Edits to a minibinder against an Actinoplanes flavoprotein domain-containing protein

The target was a flavoprotein domain-containing protein from Actinoplanes, or possibly one domain of it.

Target sequence: MTDQLLLVVCAATPLRRIGELIDLLQARRWQVTVLATPSAASWPFLGDVAERTGRPLLHRMPLPDEPWPALTPDAVLVAPATFNTLNKWATGVNDNLAVGLLNEYLSGDLPIVAAVHVKPELAAHPAFAGNLAVLRAAGVRLTAPHPFTWQPAIDLLPSSGTT

Starting binder sequence: SAREALKKFFEEFIEELKGAEQKEVKKLLKKYKKKFKKIEKKYGLENASPEVQMLLKGMYDVFDNLADVPIKEIIEVLEGFAKKFDKELS

The two are predicted to dock like this:
């Protein structure tokens, strides 16, 4: 049974309610480590994350003399998952800690869920459907982008029964 | 002071958004981006604490990316920034 969750958070308006997601995940017995994209870290909603999770908020590449974070998650949740992050991930852009770890996880067996938050005009971009197909073929489970709530992504995670 | 200028900035921006239609949001974001840049330059905020510098980056994300977001959600994001700037500049 899984109990370690890496929660990757991106810069979209649901971020203002990230505490609700963390509470829901902890109610499901997940031990949550939060990893923010650079843009998400610049928004004012992550200040209490470390206290709420009991774990450091991760958001930057280690300096050359710093250790990489020791992460052994049993599942990964990307929520909210933005157009920018989904496209970087699908194309292998490796320019920050969040997408770097997400890229590494695609080659493994980890359950990965993305709570897609992309407005219709951007979802219509010609390359976007292809990028989602790449992520699905690699095993990522993607929610429908609208209406956006936390629960559909939570339901796709392994829970107390991985079955 | 920078703190007082930003308080007034956020109050005016939020009040104008409350009175706006959704189609006006892109214009308001452009208008207030220009006002924000003037405050940043006037008070040298690019040289402030790392926490303030991070908030500056976040505000430019808002100006550049939230044009199609419902006004109510934009206001809630701006209220978060207003509170954090007030704390960090106090």
């Amino acid at each position: 049974m899984t109990d370690q969750l890496l929660l990757v958070v991106c810069a979209a308006t649901p971020l203002r309610r990230i505490g609700e997601l963390i509470d829901l995940l902890q109610a499901r017995r997940w031990q949550v480590t939060v990893l923010a994209t650079p843009s998400a870290a610049s928004w004012p909603f992550l200040g209490d994350v470390a206290e709420r999770t009991g774990r450091p908020l991760l958001h930057r590449m280690p300096l050359p003399d710093e250790p990489w974070p020791a992460l052994t998650p049993d599942a990964v949740l990307v929520a909210p998952a933005t157009f920018n992050t989904l496209n970087k991930w699908a194309t292998g852009v490796n320019d920050n800690l969040a997408v770097g770890l997400l890229n590494e996880y695609l080659s493994g067996d980890l359950p990965i869920v993305a709570a897609v938050h992309v407005k219709p005009e951007l979802a219509a971009h010609p390359a976007f459907a292809g990028n989602l197909a790449v992520l699905r073929a690699a095993g990522v489970r993607l929610t429908a982008p609208h209406p956006f709530t936390w629960q559909p992504a939570i339901d796709l995670l392994p829970s107390s029964g991985t079955t | 002071s920078a703190r007082e200028a930003l308080k007034k900035f956020f109050e005016e921006f939020i009040e104008e958004l409350k009175g706006a239609e959704q189609k006006e949001v892109k214009k308001l974001l452009k208008k207030y981006k220009k006002k924000f840049k003037k405050i940043e330059k006037k008070y040298g905020l690019e040289n402030a604490s790392p926490e303030v510098q991070m908030l500056l980056k976040g505000m430019y994300d808002v100006f550049d990316n939230l044009a199609d977001v419902p006004i109510k959600e934009i206001i809630e994001v701006l209220e978060g920034f207003a509170k954090k700037f007030d704390k960090e500049l106090s």

All structures and outcomes here were computed, not measured in an experiment.

1. F81I replaced a phenylalanine in binder helix 4 that lay against target Trp43 and Pro44. Predicted binding was stronger, and this mutant replaced the starting design as the reference. Ile81 touched only Trp43, while binder helix 3 gained contacts with target Pro38 and Ser42. Hydrogen bonds from binder Asp61 to target Trp43 and binder Glu73 to target Thr13 disappeared. The smaller side chain may have let helix 3 settle closer, offsetting those losses.

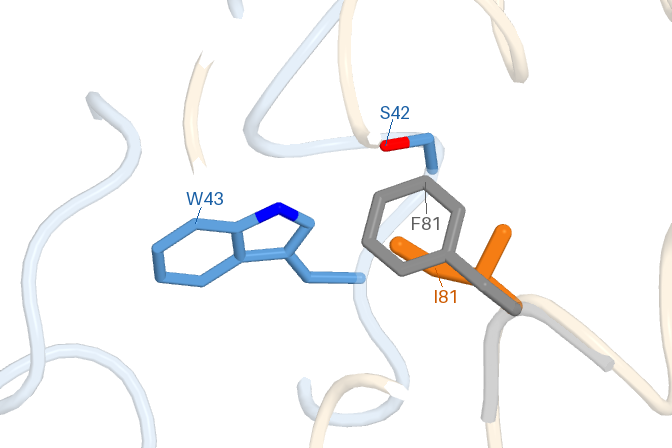
F81I near target Ser42 and Trp43, with the old binder laid onto the new pose, the old side chain gray, the new one orange and target residues blue. Each close-up shows one of several predicted models, with close polar atoms joined by dashes; the description keeps to bonds found in a majority of the models.

2. L66H put histidine in the binder loop between helices 3 and 4, where leucine had touched target Trp43. The result was a large predicted loss, and the reference stayed. The mutant could not be placed reliably on the target. In this background, a polar ring may have been a poor substitute for leucine's hydrophobic contact.

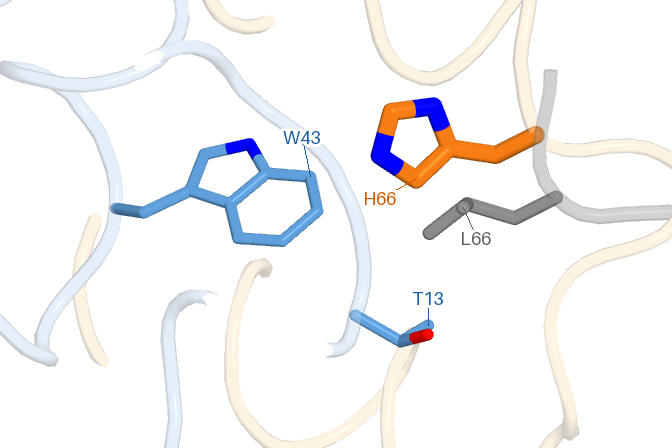
L66H beside target Thr13 and Trp43.

3. G19K/V69E/G80A changed a helix 1 glycine with no steady target contact, a loop valine resting on target Thr13, and a helix 4 glycine that grazed target Pro44. Predicted binding was much weaker, so the edits were dropped. No dependable binding arrangement emerged, and the loss could not be assigned to any single edit.

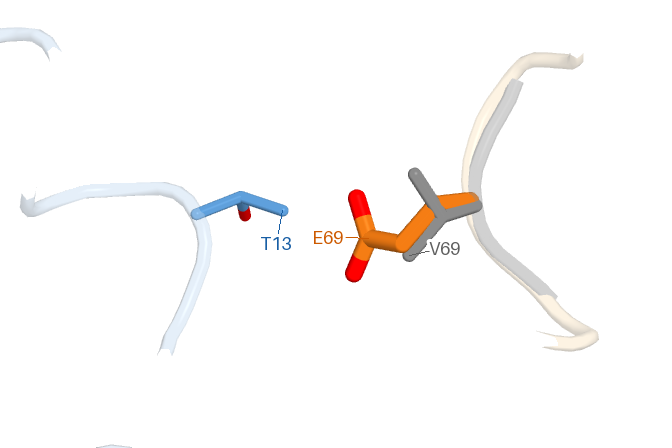
V69E near target Thr13, with the mutant laid onto the earlier design's pose.

4. I74L swapped isomers at a helix 4 position that made no steady contact with the target. It was predicted to weaken binding and was not kept. Leu74 made no steady contact either, but binder Glu73 lost its salt bridge to target Arg16. The altered branching may have disturbed local packing enough to move the neighbouring glutamate.

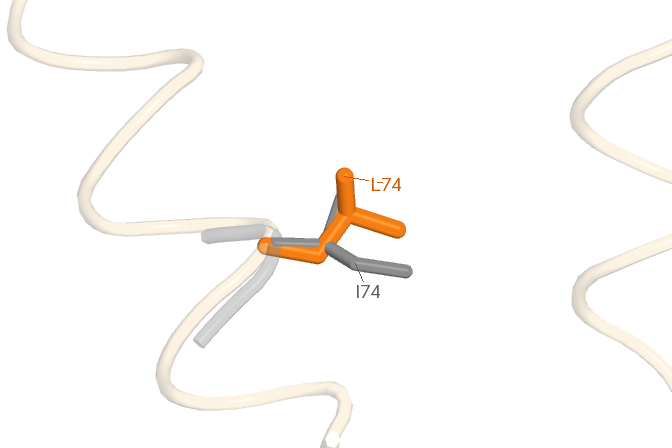
I74L, with no target residue close enough to be drawn.

5. L66H/V69E/I81F replaced the loop leucine on target Trp43 and the loop valine on target Thr13, and returned binder Ile81, also on Trp43, to phenylalanine. This gave a predicted gain and became the reference. In a shifted pose, His66 lay against Trp43 and hydrogen-bonded to the backbone of target Ala11, while Glu69 bonded to the backbone and side chain of Thr13. Phe81 regained target Pro44. Helix 3 gave up the packing acquired in mutant 1, but formed hydrogen bonds from binder Asp61 to Trp43 and from the backbone of binder Gly58 to target Ser42. Both loop edits had appeared in losing mutants, so they may have needed each other, Phe81, or the absence of the other edits in mutant 3.

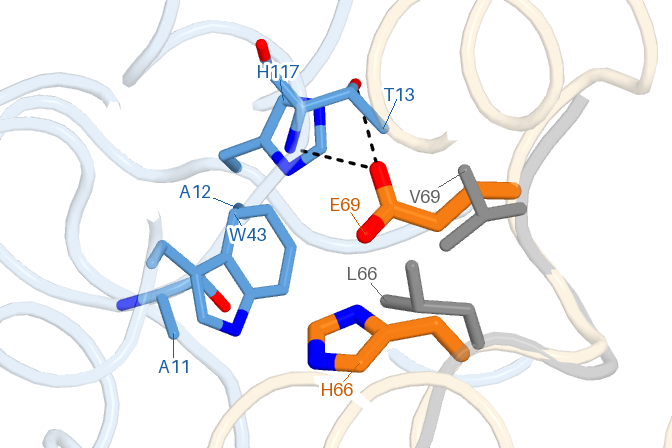
V69E and L66H among target Ala11, Ala12, Thr13, Trp43 and His117, with the old binder laid onto the new pose.

6. G80A added a methyl group to the helix 4 glycine that lightly brushed target Pro44 and Phe45. Predicted binding was essentially unchanged, and the reference stood. Ala80 sat against Phe45, and binder Glu73 gained packing against target Arg16. There was apparently room for a methyl group, though the added contact seemed too small to matter alone.

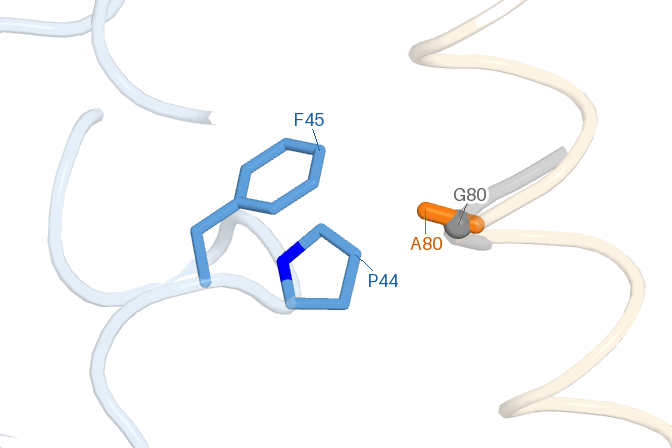
G80A next to target Pro44 and Phe45.

7. G58N/E73H/F81W changed the helix 3 glycine whose backbone bonded to target Ser42, the helix 4 glutamate bonded to target Thr13, and the phenylalanine on target Trp43 and Pro44. Together they were predicted to weaken binding greatly and were discarded. There was no trustworthy pose to inspect. Crowding by asparagine or tryptophan was a plausible cause, as was removal of the carboxylate.

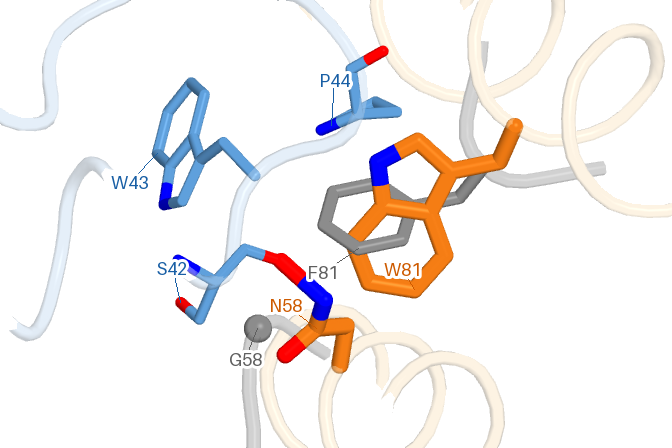
F81W and G58N near target Ser42, Trp43 and Pro44.

8. I74L was made again, now in a reference where the isoleucine just reached target Thr13. Predicted binding stayed about the same, and isoleucine was retained. Leu74 made a similarly marginal contact. The contrast with mutant 4 suggested that the cost of this swap depended on the surrounding sequence and pose.

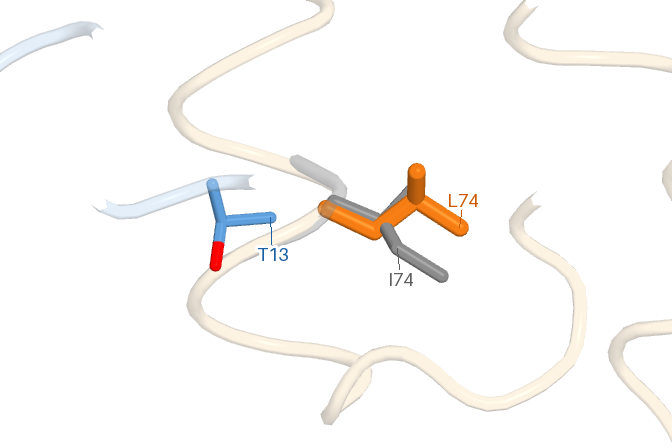
I74L beside target Thr13.

9. I74Y/E76F/F81V altered helix 4 at the isoleucine skimming target Thr13, the glutamate salt-bridged to target Arg16, and the phenylalanine on target Trp43 and Pro44. A large predicted loss left the reference in place, and the mutant's position on the target was uncertain. Phenylalanine could not replace a salt bridge, tyrosine may have been too bulky, and valine may have been too short, although isoleucine had served at position 81 earlier.

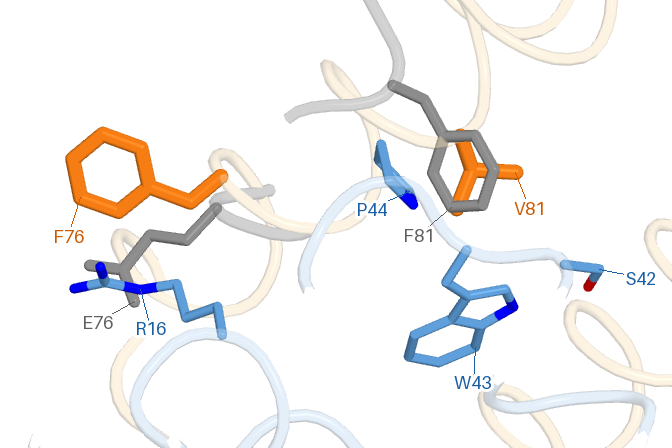
F81V and E76F with target Arg16, Ser42, Trp43 and Pro44.

10. H66L/A67E/E69V rewrote the binder loop, where His66 touched target Trp43 and bonded to target Ala11, Ala67 had no steady contact, and Glu69 bonded to target Thr13. Predicted binding was far weaker, and the mutant was set aside. Leu66 still met Trp43, but Val69 hardly reached Thr13, the hydrogen bonds from both positions were gone, and binder Val62 came off Trp43. Losing the loop's polar contacts probably mattered, though the new charge at position 67 could also have contributed.

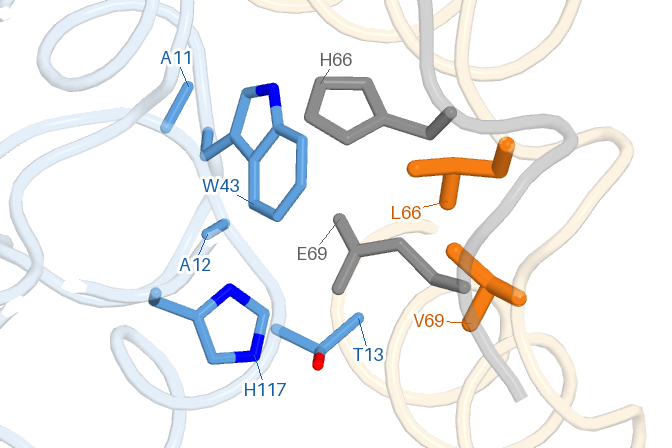
E69V and H66L among target Ala11, Ala12, Thr13, Trp43 and His117.

11. E40Q/L78I/G80A changed a helix 2 glutamate and a helix 4 leucine, neither in steady contact with the target, and the glycine at the edge of target Pro44 and Phe45. The combination was predicted to strengthen binding and was carried forward as the reference. Ala80 rested on Phe45 and binder Glu73 packed against target Arg16, while binder His66 lost its bond to target Ala11. The contacts did not explain the gain, since G80A alone had added the same packing without benefit. The other edits may have acted indirectly, through charge or helix packing.

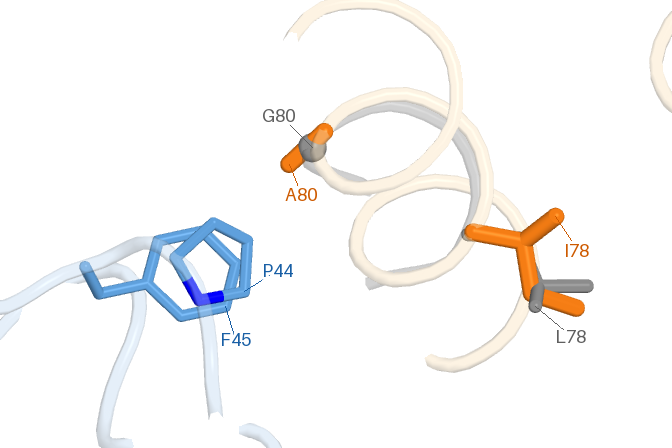
G80A and L78I with target Pro44 and Phe45.

12. D61E lengthened the helix 3 aspartate that hydrogen-bonded to target Trp43. The predicted loss was large, so aspartate stayed. Glu61 kept the hydrogen bond and even added contact with target Ser39, leaving no obvious explanation in the contacts. Perhaps the extra methylene forced a strained conformation or made the side chain costlier to hold still.

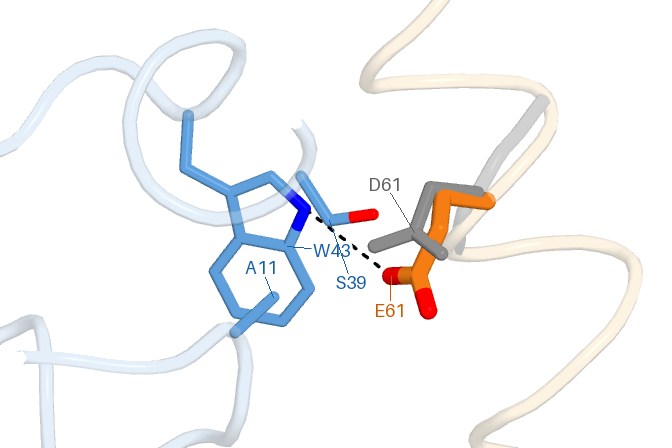
D61E near target Ala11, Ser39 and Trp43.

13. K57E/F81K/K84L replaced a helix 3 lysine lying on target Ser42, the phenylalanine on target Trp43 and Pro44, and a helix 4 lysine also on Pro44. Predicted binding was much weaker, and none of the edits was kept. The complex could not be modelled with confidence. Placing a charge against the tryptophan and proline rings was a likely problem, but its effect could not be separated from those of the other edits.

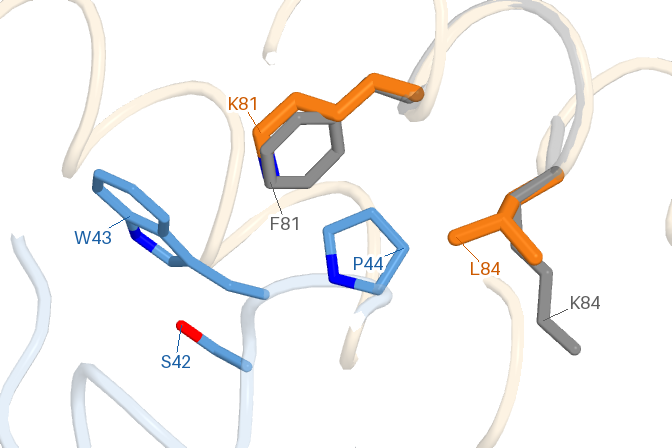
F81K and K84L near target Ser42, Trp43 and Pro44, with the mutant laid onto the earlier design's pose.

14. V62F/E69R/E73N changed the helix 3 valine on target Trp43 and both glutamates bonded to target Thr13, of which Glu73 also formed a salt bridge with target Arg16. This brought a large predicted loss, and the reference held. With no reliable pose, the cause could only be inferred: removing both carboxylates probably undid the polar contacts around Thr13 and Arg16, and phenylalanine may have crowded Trp43.

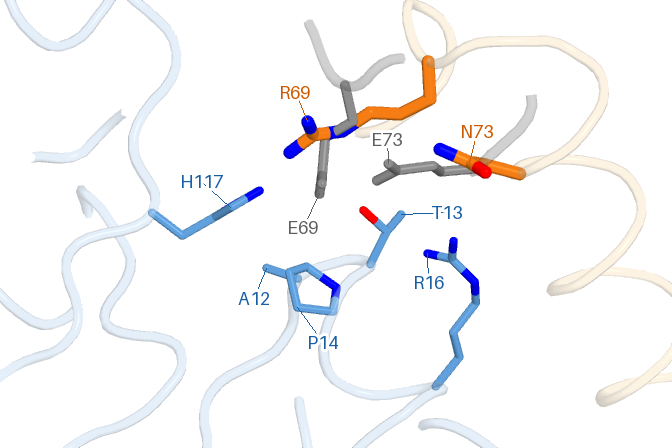
E69R and E73N among target Ala12, Thr13, Pro14, Arg16 and His117.

15. E69R/I74W/K84I replaced the loop glutamate that touched target Ala12 and bonded to target Thr13, the isoleucine at the fringe of Thr13, and the lysine on target Pro44. The set was predicted to weaken binding sharply and was dropped. No convincing complex emerged. Arginine's side chain could not accept hydrogen bonds as glutamate's had, which may explain part of the loss here and in mutant 14, but E69R was never tested alone.

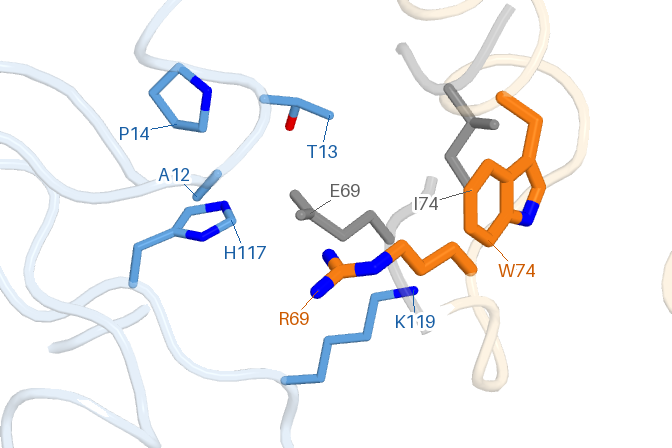
E69R and I74W among target Ala12, Thr13, Pro14, His117 and Lys119.

16. H66F exchanged the loop histidine lying against target Trp43 for phenylalanine. Predicted binding was far weaker, so histidine remained. The binder's placement was again uncertain. Because His66 had already lost its bond to target Ala11, that bond could not readily account for the result. The larger, nonpolar ring may have fitted this loop arrangement poorly.

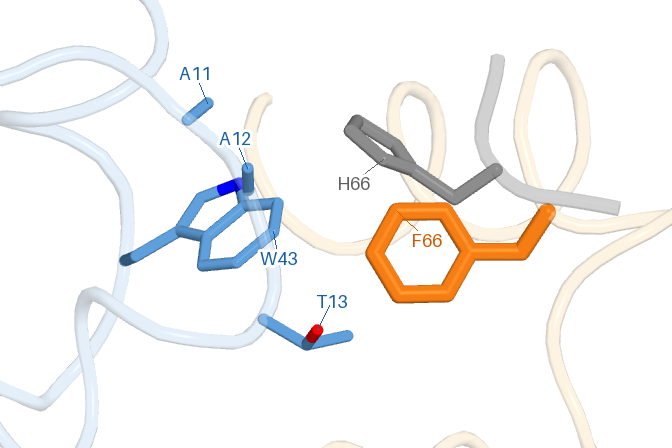
H66F beside target Ala11, Ala12, Thr13 and Trp43.

The best design overall was mutant 11, carrying E40Q/L66H/V69E/L78I/G80A relative to the start. Its predicted binding was much stronger than the starting design's, and its interface was modelled with confidence.

Final binder sequence: SAREALKKFFEEFIEELKGAEQKEVKKLLKKYKKKFKKIQKKYGLENASPEVQMLLKGMYDVFDNHADEPIKEIIEVIEAFAKKFDKELS

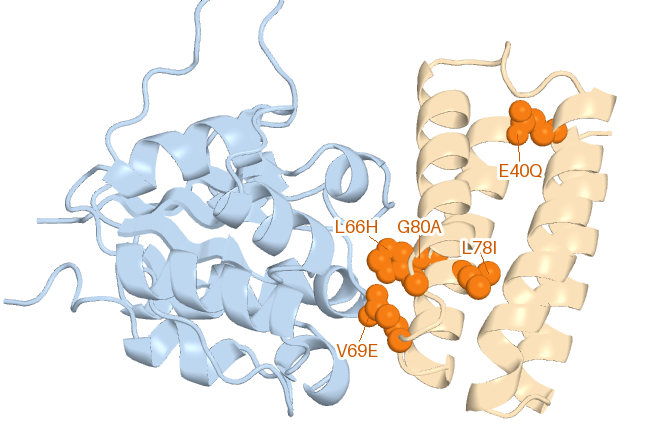
The whole final complex, with the target pale blue, the binder pale orange and side chains that differ from the start as orange spheres.

The predictions favored a binder that surrounded target Trp43, with hydrophobic packing from binder Val62, Val77 and Phe81, a histidine at 66, and a hydrogen bond from a short aspartate at 61. Isoleucine also suited position 81 with the original loop. Around this patch, binder Met54 and Lys57 lay on target Ser42, binder Ala80 on target Phe45, and binder Lys84 on target Pro44. Near target Thr13 and Arg16, the predictions favored acidic side chains: binder Glu69 for hydrogen bonds to the threonine, Glu76 for a salt bridge to the arginine, and Glu73 for both. His66 and Glu69 appeared in a predicted gain only together and alongside Phe81, so they were best treated as a set.

The clearest things to avoid were glutamate at binder position 61, phenylalanine at 66, and histidine at 66 in the Val69/Ile81 background. Combinations that removed the glutamates at 69, 73 or 76, or put lysine, valine or tryptophan at 81, also gave large predicted losses, though no single edit in them could be blamed.